Designing a minibinder against a DUF2384 domain

How can a small protein cover a greasy surface that lies among positive charges? This site, on a DUF2384 domain-containing protein from Gemmatimonadota, mixes aromatic and aliphatic side chains with several arginines and a lysine. A partner must displace water from the nonpolar groups without leaving the charged ones stranded.

Target sequence: MIGQIAKPRKQAMGGIETAEALGGAAVLGKEVESEIDFVHLVQQGLPASAIDRLVDLGDLSPAELDEIIPRRTVSHARGRSRLSSELSDRVARAAGTIAFAHEVFGERVKANRWLRRSNRVLDDATPLSLLRSGSGAQLVETILTRIAYGVYS

Starting binder, a 66-residue helical minibinder: GDEEKIEAFAKHLSKFIEENGKKFTAEELEQYADFLIYKLDLDENPELLERAKKIAKEYIEEFMSR

Folding the sequences together gives this model.
Amino acid sequence: MIGQIAKPRKQAMGGIETAEALGGAAVLGKEVESEIDFVHLVQQGLPASAIDRLVDLGDLSPAELDEIIPRRTVSHARGRSRLSSELSDRVARAAGTIAFAHEVFGERVKANRWLRRSNRVLDDATPLSLLRSGSGAQLVETILTRIAYGVYS
Amino acid sequence: GDEEKIEAFAKHLSKFIEENGKKFTAEELEQYADFLIYKLDLDENPELLERAKKIAKEYIEEFMSR
């Protein structure tokens, strides 16, 4: 067998793809055309409606959202026009990871079920609960990256 | 039906491990098996979920013992 070009492998979502998962310019108020654009937007603060986009992306119940972002934090954020830089980073990170799961599974329903089940290599935590922290999200993305490698190998 | 899903799972996983298993750790193979469980909706029935996990454990352990 000579000369087949290897197909591109799926990778974790970048800022441009995460911005689209959050609803794009219609929600974010700005076109995100580069990775640095997204960095600046997160530093400036995402619109408070970005929390609603995260909820829609994962079909999250209030209790499930609480596992990622504490309920009091969500309540205070919804009373404002923009999220803090810190909360924006958490929303962006969680949304990016959920959207990546959707891409790896090729659809949202089975991916969202996978996110909710205890996982032995995560010490029986659910992938969804790990999205509360940066290291947790990174671990979930690593698992998804290796699954994607198997799917597209 | 349910038995057809289990058979499809076992067949696909066995073939994947034989063809690709050396590229993955045991834990990574377990995660791929979990992925297949969700792709085939075996997770919707607790008994099927446990059967599929047992099959995966047995196949992965057999491969790793070679």

All structures here are computed, and whether an edit strengthens, weakens or maintains binding is likewise a calculation, with nothing measured. Each step edits the binder and compares the variant with the parent, meaning the best design so far. Edits carry forward only when a variant becomes the new parent.

Step 1. Does F24R+D43T reduce binding to the target?

Prediction: Yes, it reduces it greatly. Binder Phe24, in a loop, lies against target Tyr149 and Gly150. Arginine gives up that packing and brings a positive charge close to target Arg146. In another loop, binder Asp43 trades its salt bridge with target Arg113 for a threonine that only grazes target Arg117. Both edits plausibly suit this positive surface poorly, but their shares cannot be separated.

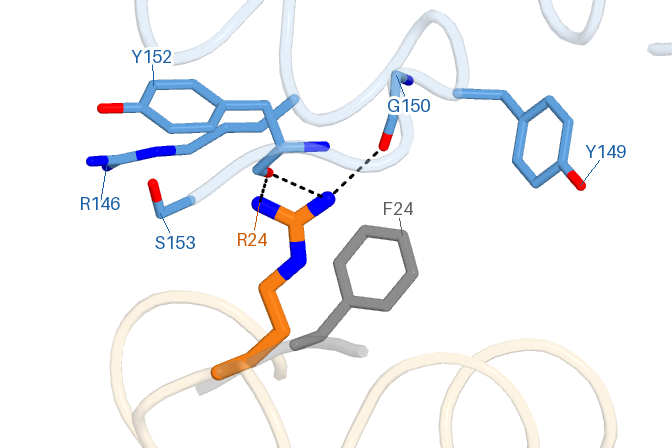
F24R near target Arg146, Tyr149 and Gly150, with the old side chain gray, the new one orange and target residues blue. Dashes in these pictures mark polar contacts in a single prediction; some don't hold up in repeat predictions, and the text doesn't count them.

Step 2. Does the F24L+F35R variant gain or lose affinity for the target?

Prediction: It loses a great deal. In the parent, Phe35 on the second helix rests on target Val104, Phe105, Ile147 and Val151. Arginine would put a charge in this nonpolar patch, while leucine removes the ring at binder position 24. The variant cannot be placed reliably on the target, so these explanations rest on the parent's structure.

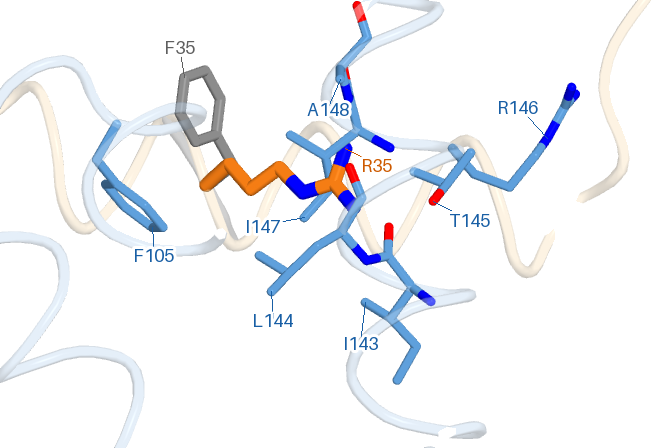
F35R laid onto the parent's pose, near target Phe105, Ile143 and Ile147.

Step 3. Does K53A reduce the binder's affinity for the target?

Prediction: Yes, affinity seems to decrease. Position 53, on the binder's third helix, has no lasting target contact as either lysine or alanine. Elsewhere, binder Tyr32 loses touch with target Gly150, but the contacts offer no clear cause.

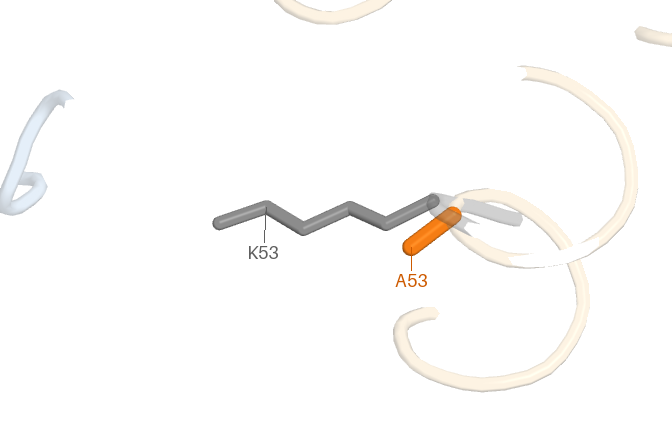
K53A, with no target residue close enough to draw.

Step 4. True or false: relative to the parent, F16Y+F35Y+E44A would favor binding.

Prediction: False; it would strongly disfavor it. On the binder's first helix, Tyr16 keeps the old contact with target Gly150 and adds a hydrogen bond to the backbone of target Arg146. However, binder Tyr35 brings a hydroxyl to the nonpolar patch and loses target Val104, and the loop residue Ala44 gives up glutamate's salt bridge with target Arg113. Either could contribute to the decline.

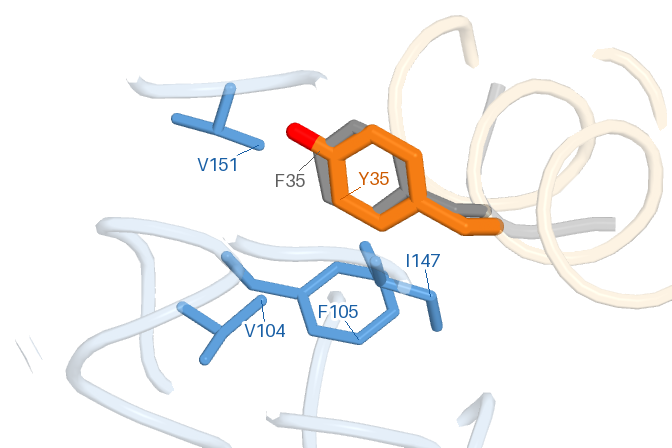
F35Y among target Val104, Phe105, Ile147 and Val151.

Step 5. Does H12Q+L49F improve or worsen binding?

Prediction: It improves it. Binder position 12, on the first helix, stays out of regular contact. On the third helix, Phe49 reaches target Arg117, which leucine did not, and binder Tyr38 gains a hydrogen bond to the same arginine. Aromatic rings pack well against arginine, making L49F the likelier contributor, though it is not tested alone. This variant becomes the parent.

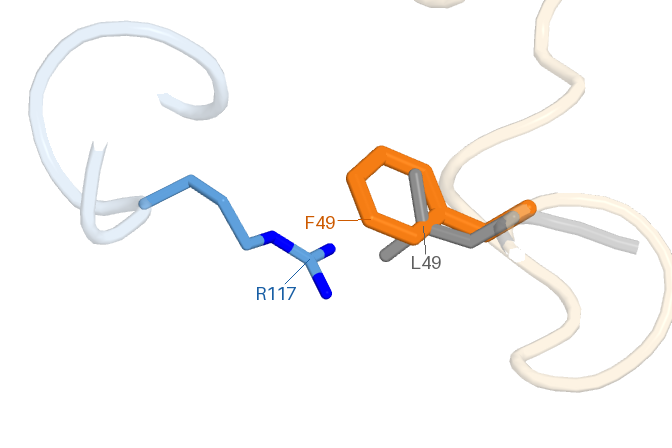
L49F beside target Arg117.

Step 6. Would the K39F variant outcompete the parent for the target?

Prediction: No, plausibly it would lose by a wide margin. Binder Lys39, on the second helix, packs against target Phe105 and hydrogen bonds to its backbone. Phenylalanine keeps only the main-chain bond to target Lys110, and its ring meets target Ile2 and Ile5 instead. Binder Lys23 and Phe24 also lose contacts with target Arg146 and Tyr149. The new nonpolar packing apparently cannot replace a well-placed hydrogen bond donor.

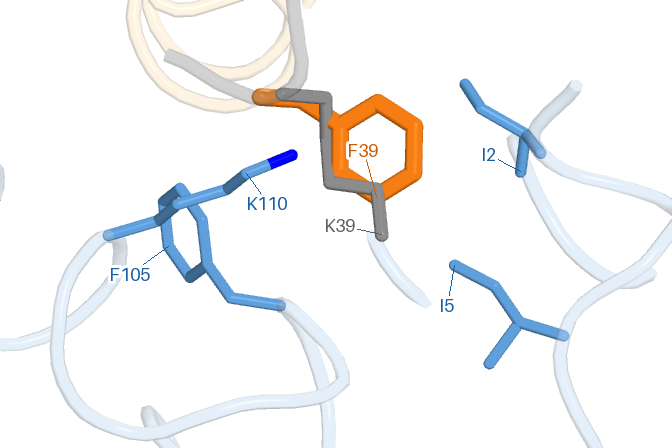
K39F with target Ile2, Ile5, Phe105 and Lys110.

Step 7. Does Y32F+F35V+Y38L reduce binding to the target?

Prediction: Yes, sharply. All three edits lie on the binder's second helix. Phe32 keeps tyrosine's contacts and adds target Arg146, but the small Val35 no longer reaches target Val104 or Val151. Leu38 still touches target Phe105 and Trp114 while losing target Arg113 and Arg117, including the hydrogen bond. Underfilling the nonpolar patch is a reasonable suspect, although no edit is isolated.

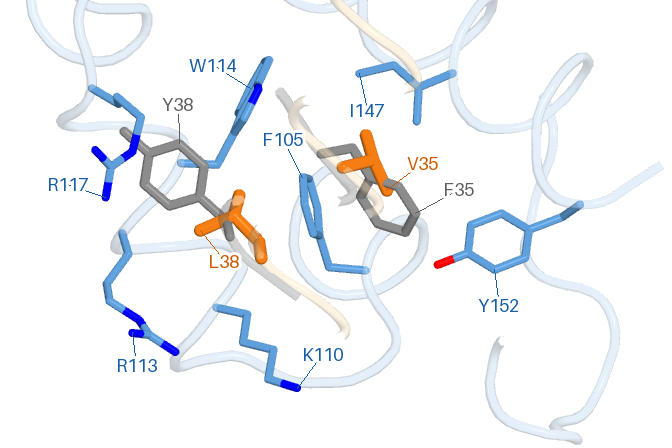
Y38L and F35V near target Phe105, Trp114, Arg117 and Ile147.

Step 8. Tell me whether F16Y+K39Y+F49L gains or loses affinity for the target.

Prediction: It loses heavily. Binder Tyr16 simply keeps the contact with target Gly150. Binder Tyr39 lies against target Phe105 but lacks lysine's hydrogen bond to that backbone, and Leu49 hardly reaches target Arg117. The outcome fits steps 5 and 6, without showing which loss matters more.

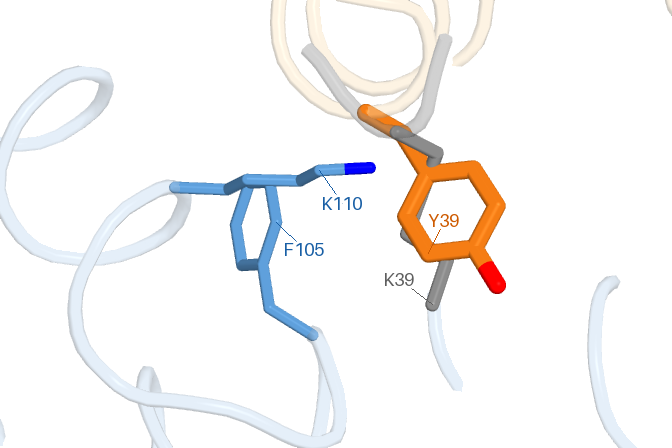
K39Y beside target Phe105 and Lys110.

Step 9. Does K23D+K39L+E44D reduce the binder's affinity?

Prediction: Yes, affinity seems to fall steeply. On the binder's first helix, Asp23 keeps the main-chain bond to target Arg146 but loses lysine's packing against target Tyr149. Binder Leu39 has no side-chain donor and leaves target Phe105. Binder Asp44, one carbon shorter than glutamate, no longer holds target Arg113, and several contacts with target Arg117 disappear too. Adding negative charge does not appear sufficient in itself.

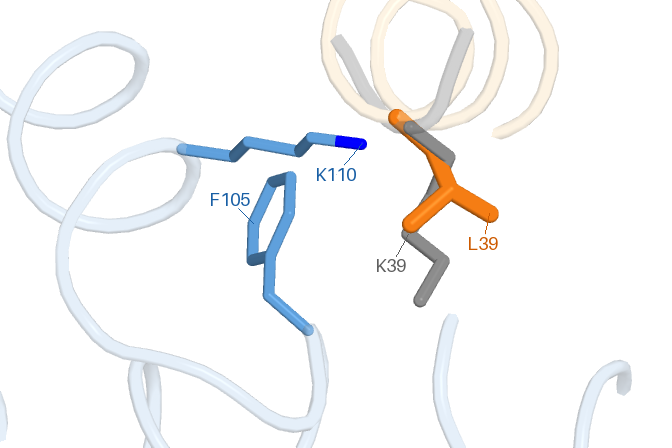
K39L near target Phe105 and Lys110.

Step 10. True or false: relative to the parent, K23E+F24L+K39H would favor binding.

Prediction: False; it would disfavor it severely. No dependable bound arrangement emerges, so the new contacts are unknown. The edits replace the binder's Lys23 and Phe24, which together cover target Arg146, Tyr149 and Gly150. Histidine at binder position 39 can donate a hydrogen bond, but may lack the reach or angle for the backbone of target Phe105.

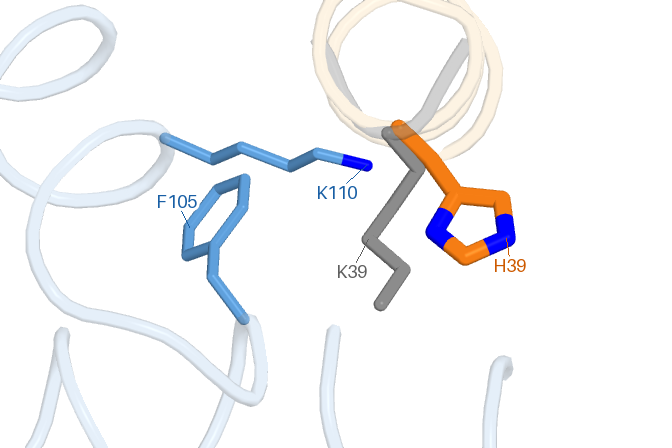
K39H with target Phe105 and Lys110.

Step 11. Can you tell me whether Y38V improves or worsens binding?

Prediction: It improves it. Binder Tyr38 touches target Phe105, Arg113, Trp114 and Arg117. Valine gives up Arg117 and its hydrogen bond, keeps the other three, and adds target Lys110 and a main-chain hydrogen bond to target Arg113. Binder Asp43 now packs against target Arg117, although binder Tyr32 and Lys39 each lose some packing. A compact side chain may let this end of the helix settle closer. This variant becomes the parent.

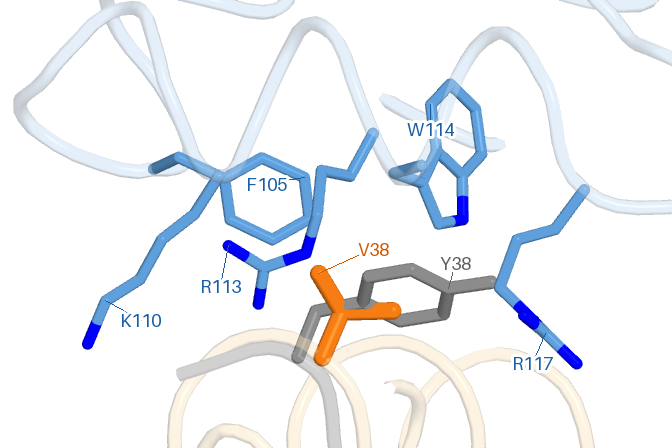
Y38V among target Phe105, Lys110, Arg113, Trp114 and Arg117.

Step 12. Would the N20Q variant outcompete the parent?

Prediction: Plausibly not; they look evenly matched. Asn20, on the binder's first helix, has no persistent target contact. The longer glutamine just brushes target Gly150 and Ser153, probably too lightly to matter.

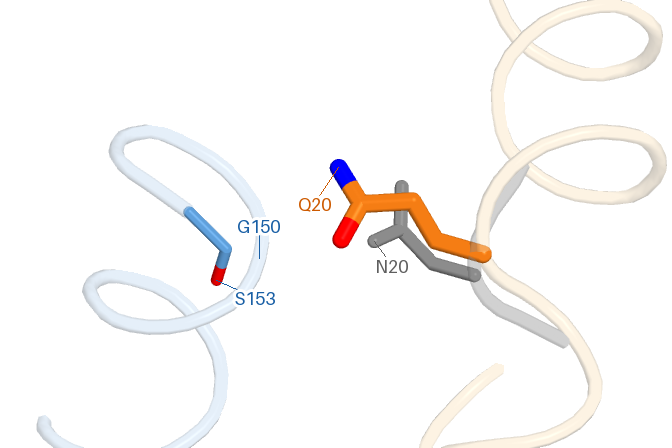
N20Q near target Gly150 and Ser153.

Step 13. Does K11F reduce binding to the target?

Prediction: No, binding holds. Neither lysine nor phenylalanine at this position on the binder's first helix engages the target consistently, which may explain why such a different side chain is tolerated.

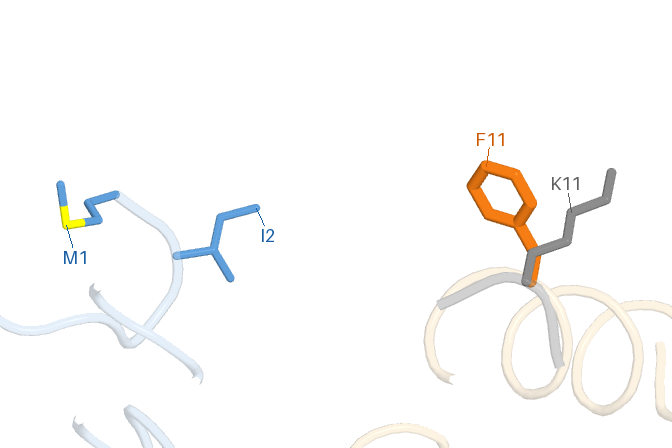
K11F with target Met1 and Ile2.

Step 14. Does the E44R+F49W variant gain or lose affinity?

Prediction: Neither; affinity is about unchanged. Binder Trp49 packs against target Arg117 as phenylalanine does. Binder Arg44 brings a like charge close to target Arg113 yet still touches it, while binder Val38 loses its packing there. In this parent, Glu44 touches that arginine without a salt bridge, so there may be little to lose. The edits could also offset each other.

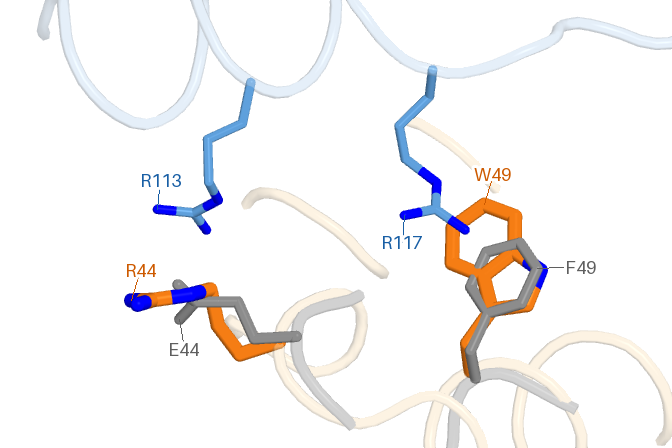
E44R and F49W beside target Arg113 and Arg117.

Step 15. Does Q31L+Y32I+V38L reduce the binder's affinity?

Prediction: Yes, it seems to drop substantially. Gln31, on the binder's second helix, hydrogen bonds to target Asn119 and touches target Val121 and Ile143. Leucine keeps only Ile143, instead meeting target Pro127 and making a main-chain bond to target Trp114. Binder position 32 moves from target Val151 to Ile143 and Ile147, and binder Leu38 reaches target Arg117 but loses Lys110 and the main-chain bond to Arg113. The binder shifts, shedding contacts with target Arg146 and Tyr149. Losing a polar anchor or adding bulk could each be responsible.

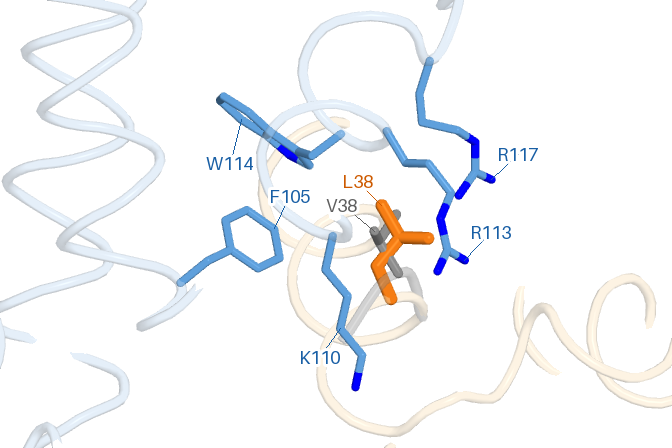
V38L among target Phe105, Lys110, Arg113, Trp114 and Arg117.

Step 16. True or false: relative to the parent, K11E+Y32I+K39Q would favor binding.

Prediction: True. Binder Glu11 makes no regular target contact. Binder Ile32 packs against target Ile147 in place of Val151, and binder Gln31 now reaches Ile147 too. Binder Gln39 preserves both of lysine's hydrogen bonds, to target Phe105 and Lys110, without a positive charge. That may suit this basic surface, even though binder Asp41 loses its salt bridge to target Lys110. No single edit can be credited, but Y32I is evidently tolerable in different company from step 15. This variant becomes the parent.

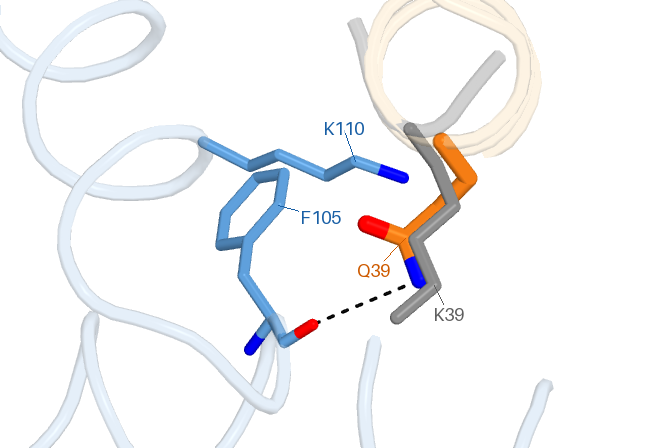
K39Q beside target Phe105 and Lys110.

Step 17. Does E27S improve or worsen binding?

Prediction: Neither; it looks neutral. Glu27, on the binder's second helix, leans on target Val121 without forming a salt bridge. Serine only skims target Arg120 and Val121, so the original contact seems dispensable.

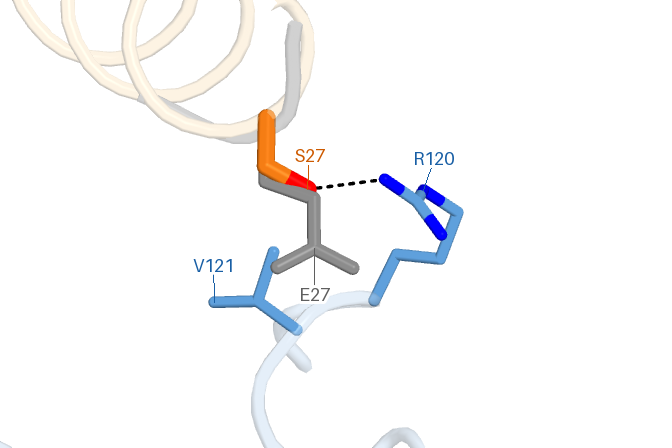
E27S near target Arg120 and Val121.

Step 18. Would the E30Q variant outcompete the parent?

Prediction: No, plausibly it would fall far behind. Glu30, on the binder's second helix, forms a salt bridge with target Arg120. Glutamine, similar in size but neutral, leaves that arginine and touches target Val121. Binder Lys23 and Phe24 also lose contacts with target Arg146 and Tyr149. This lone edit suggests that the charge pair helps seat the binder.

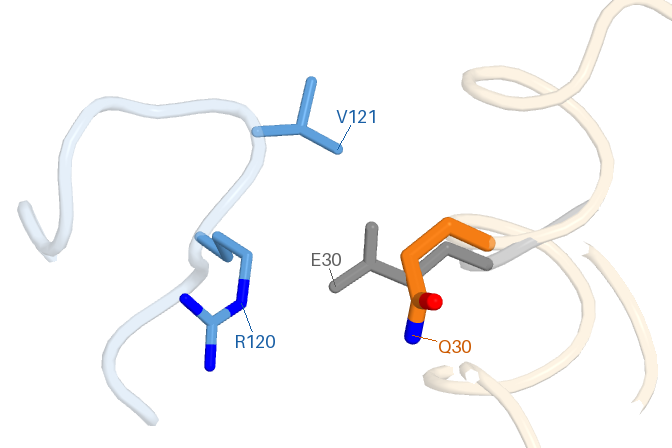
E30Q beside target Arg120 and Val121.

The best design comes from step 16 and carries K11E+H12Q+Y32I+Y38V+K39Q+L49F. It is predicted to bind far better than the start, with a confidently modelled interface.

Final sequence: GDEEKIEAFAEQLSKFIEENGKKFTAEELEQIADFLIVQLDLDENPELFERAKKIAKEYIEEFMSR

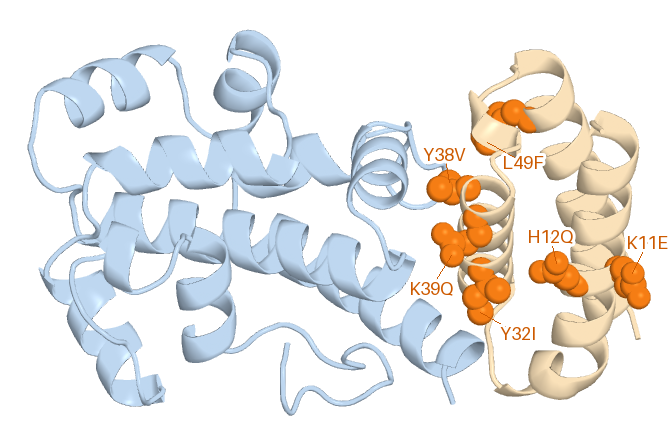
The final complex, with the target pale blue, the binder pale orange and side chains that differ from the start as orange spheres.

What does this target want? The predictions favor a nonpolar center on the binder's second helix: Phe35 over target Val104, Phe105, Ile147 and Val151, a compact Val38 against target Trp114, and Ile32 against target Ile147. At the edges, they favor binder Phe24 over target Tyr149 and Gly150, and an aromatic ring at binder position 49 against target Arg117. The support for positions 24, 32, 35 and 49 comes only from combined edits.

Around that center, they favor well-placed polar groups. Binder position 39 suits a flexible donor, glutamine or lysine, that reaches the backbone of target Phe105, while binder Gln31 bonds to target Asn119. Binder Glu30 pairs with target Arg120, the best-supported salt bridge. Binder Glu28 meets target Arg146, and binder Asp41, Asp43 and Glu44 surround target Arg113. Binder positions 11, 20 and 27 appear tolerant.

The predictions argue against neutralizing binder Glu30, putting aromatic or purely nonpolar side chains at position 39, replacing the rings at 24 and 35, or trimming Lys53 to alanine, even though it lies away from the target.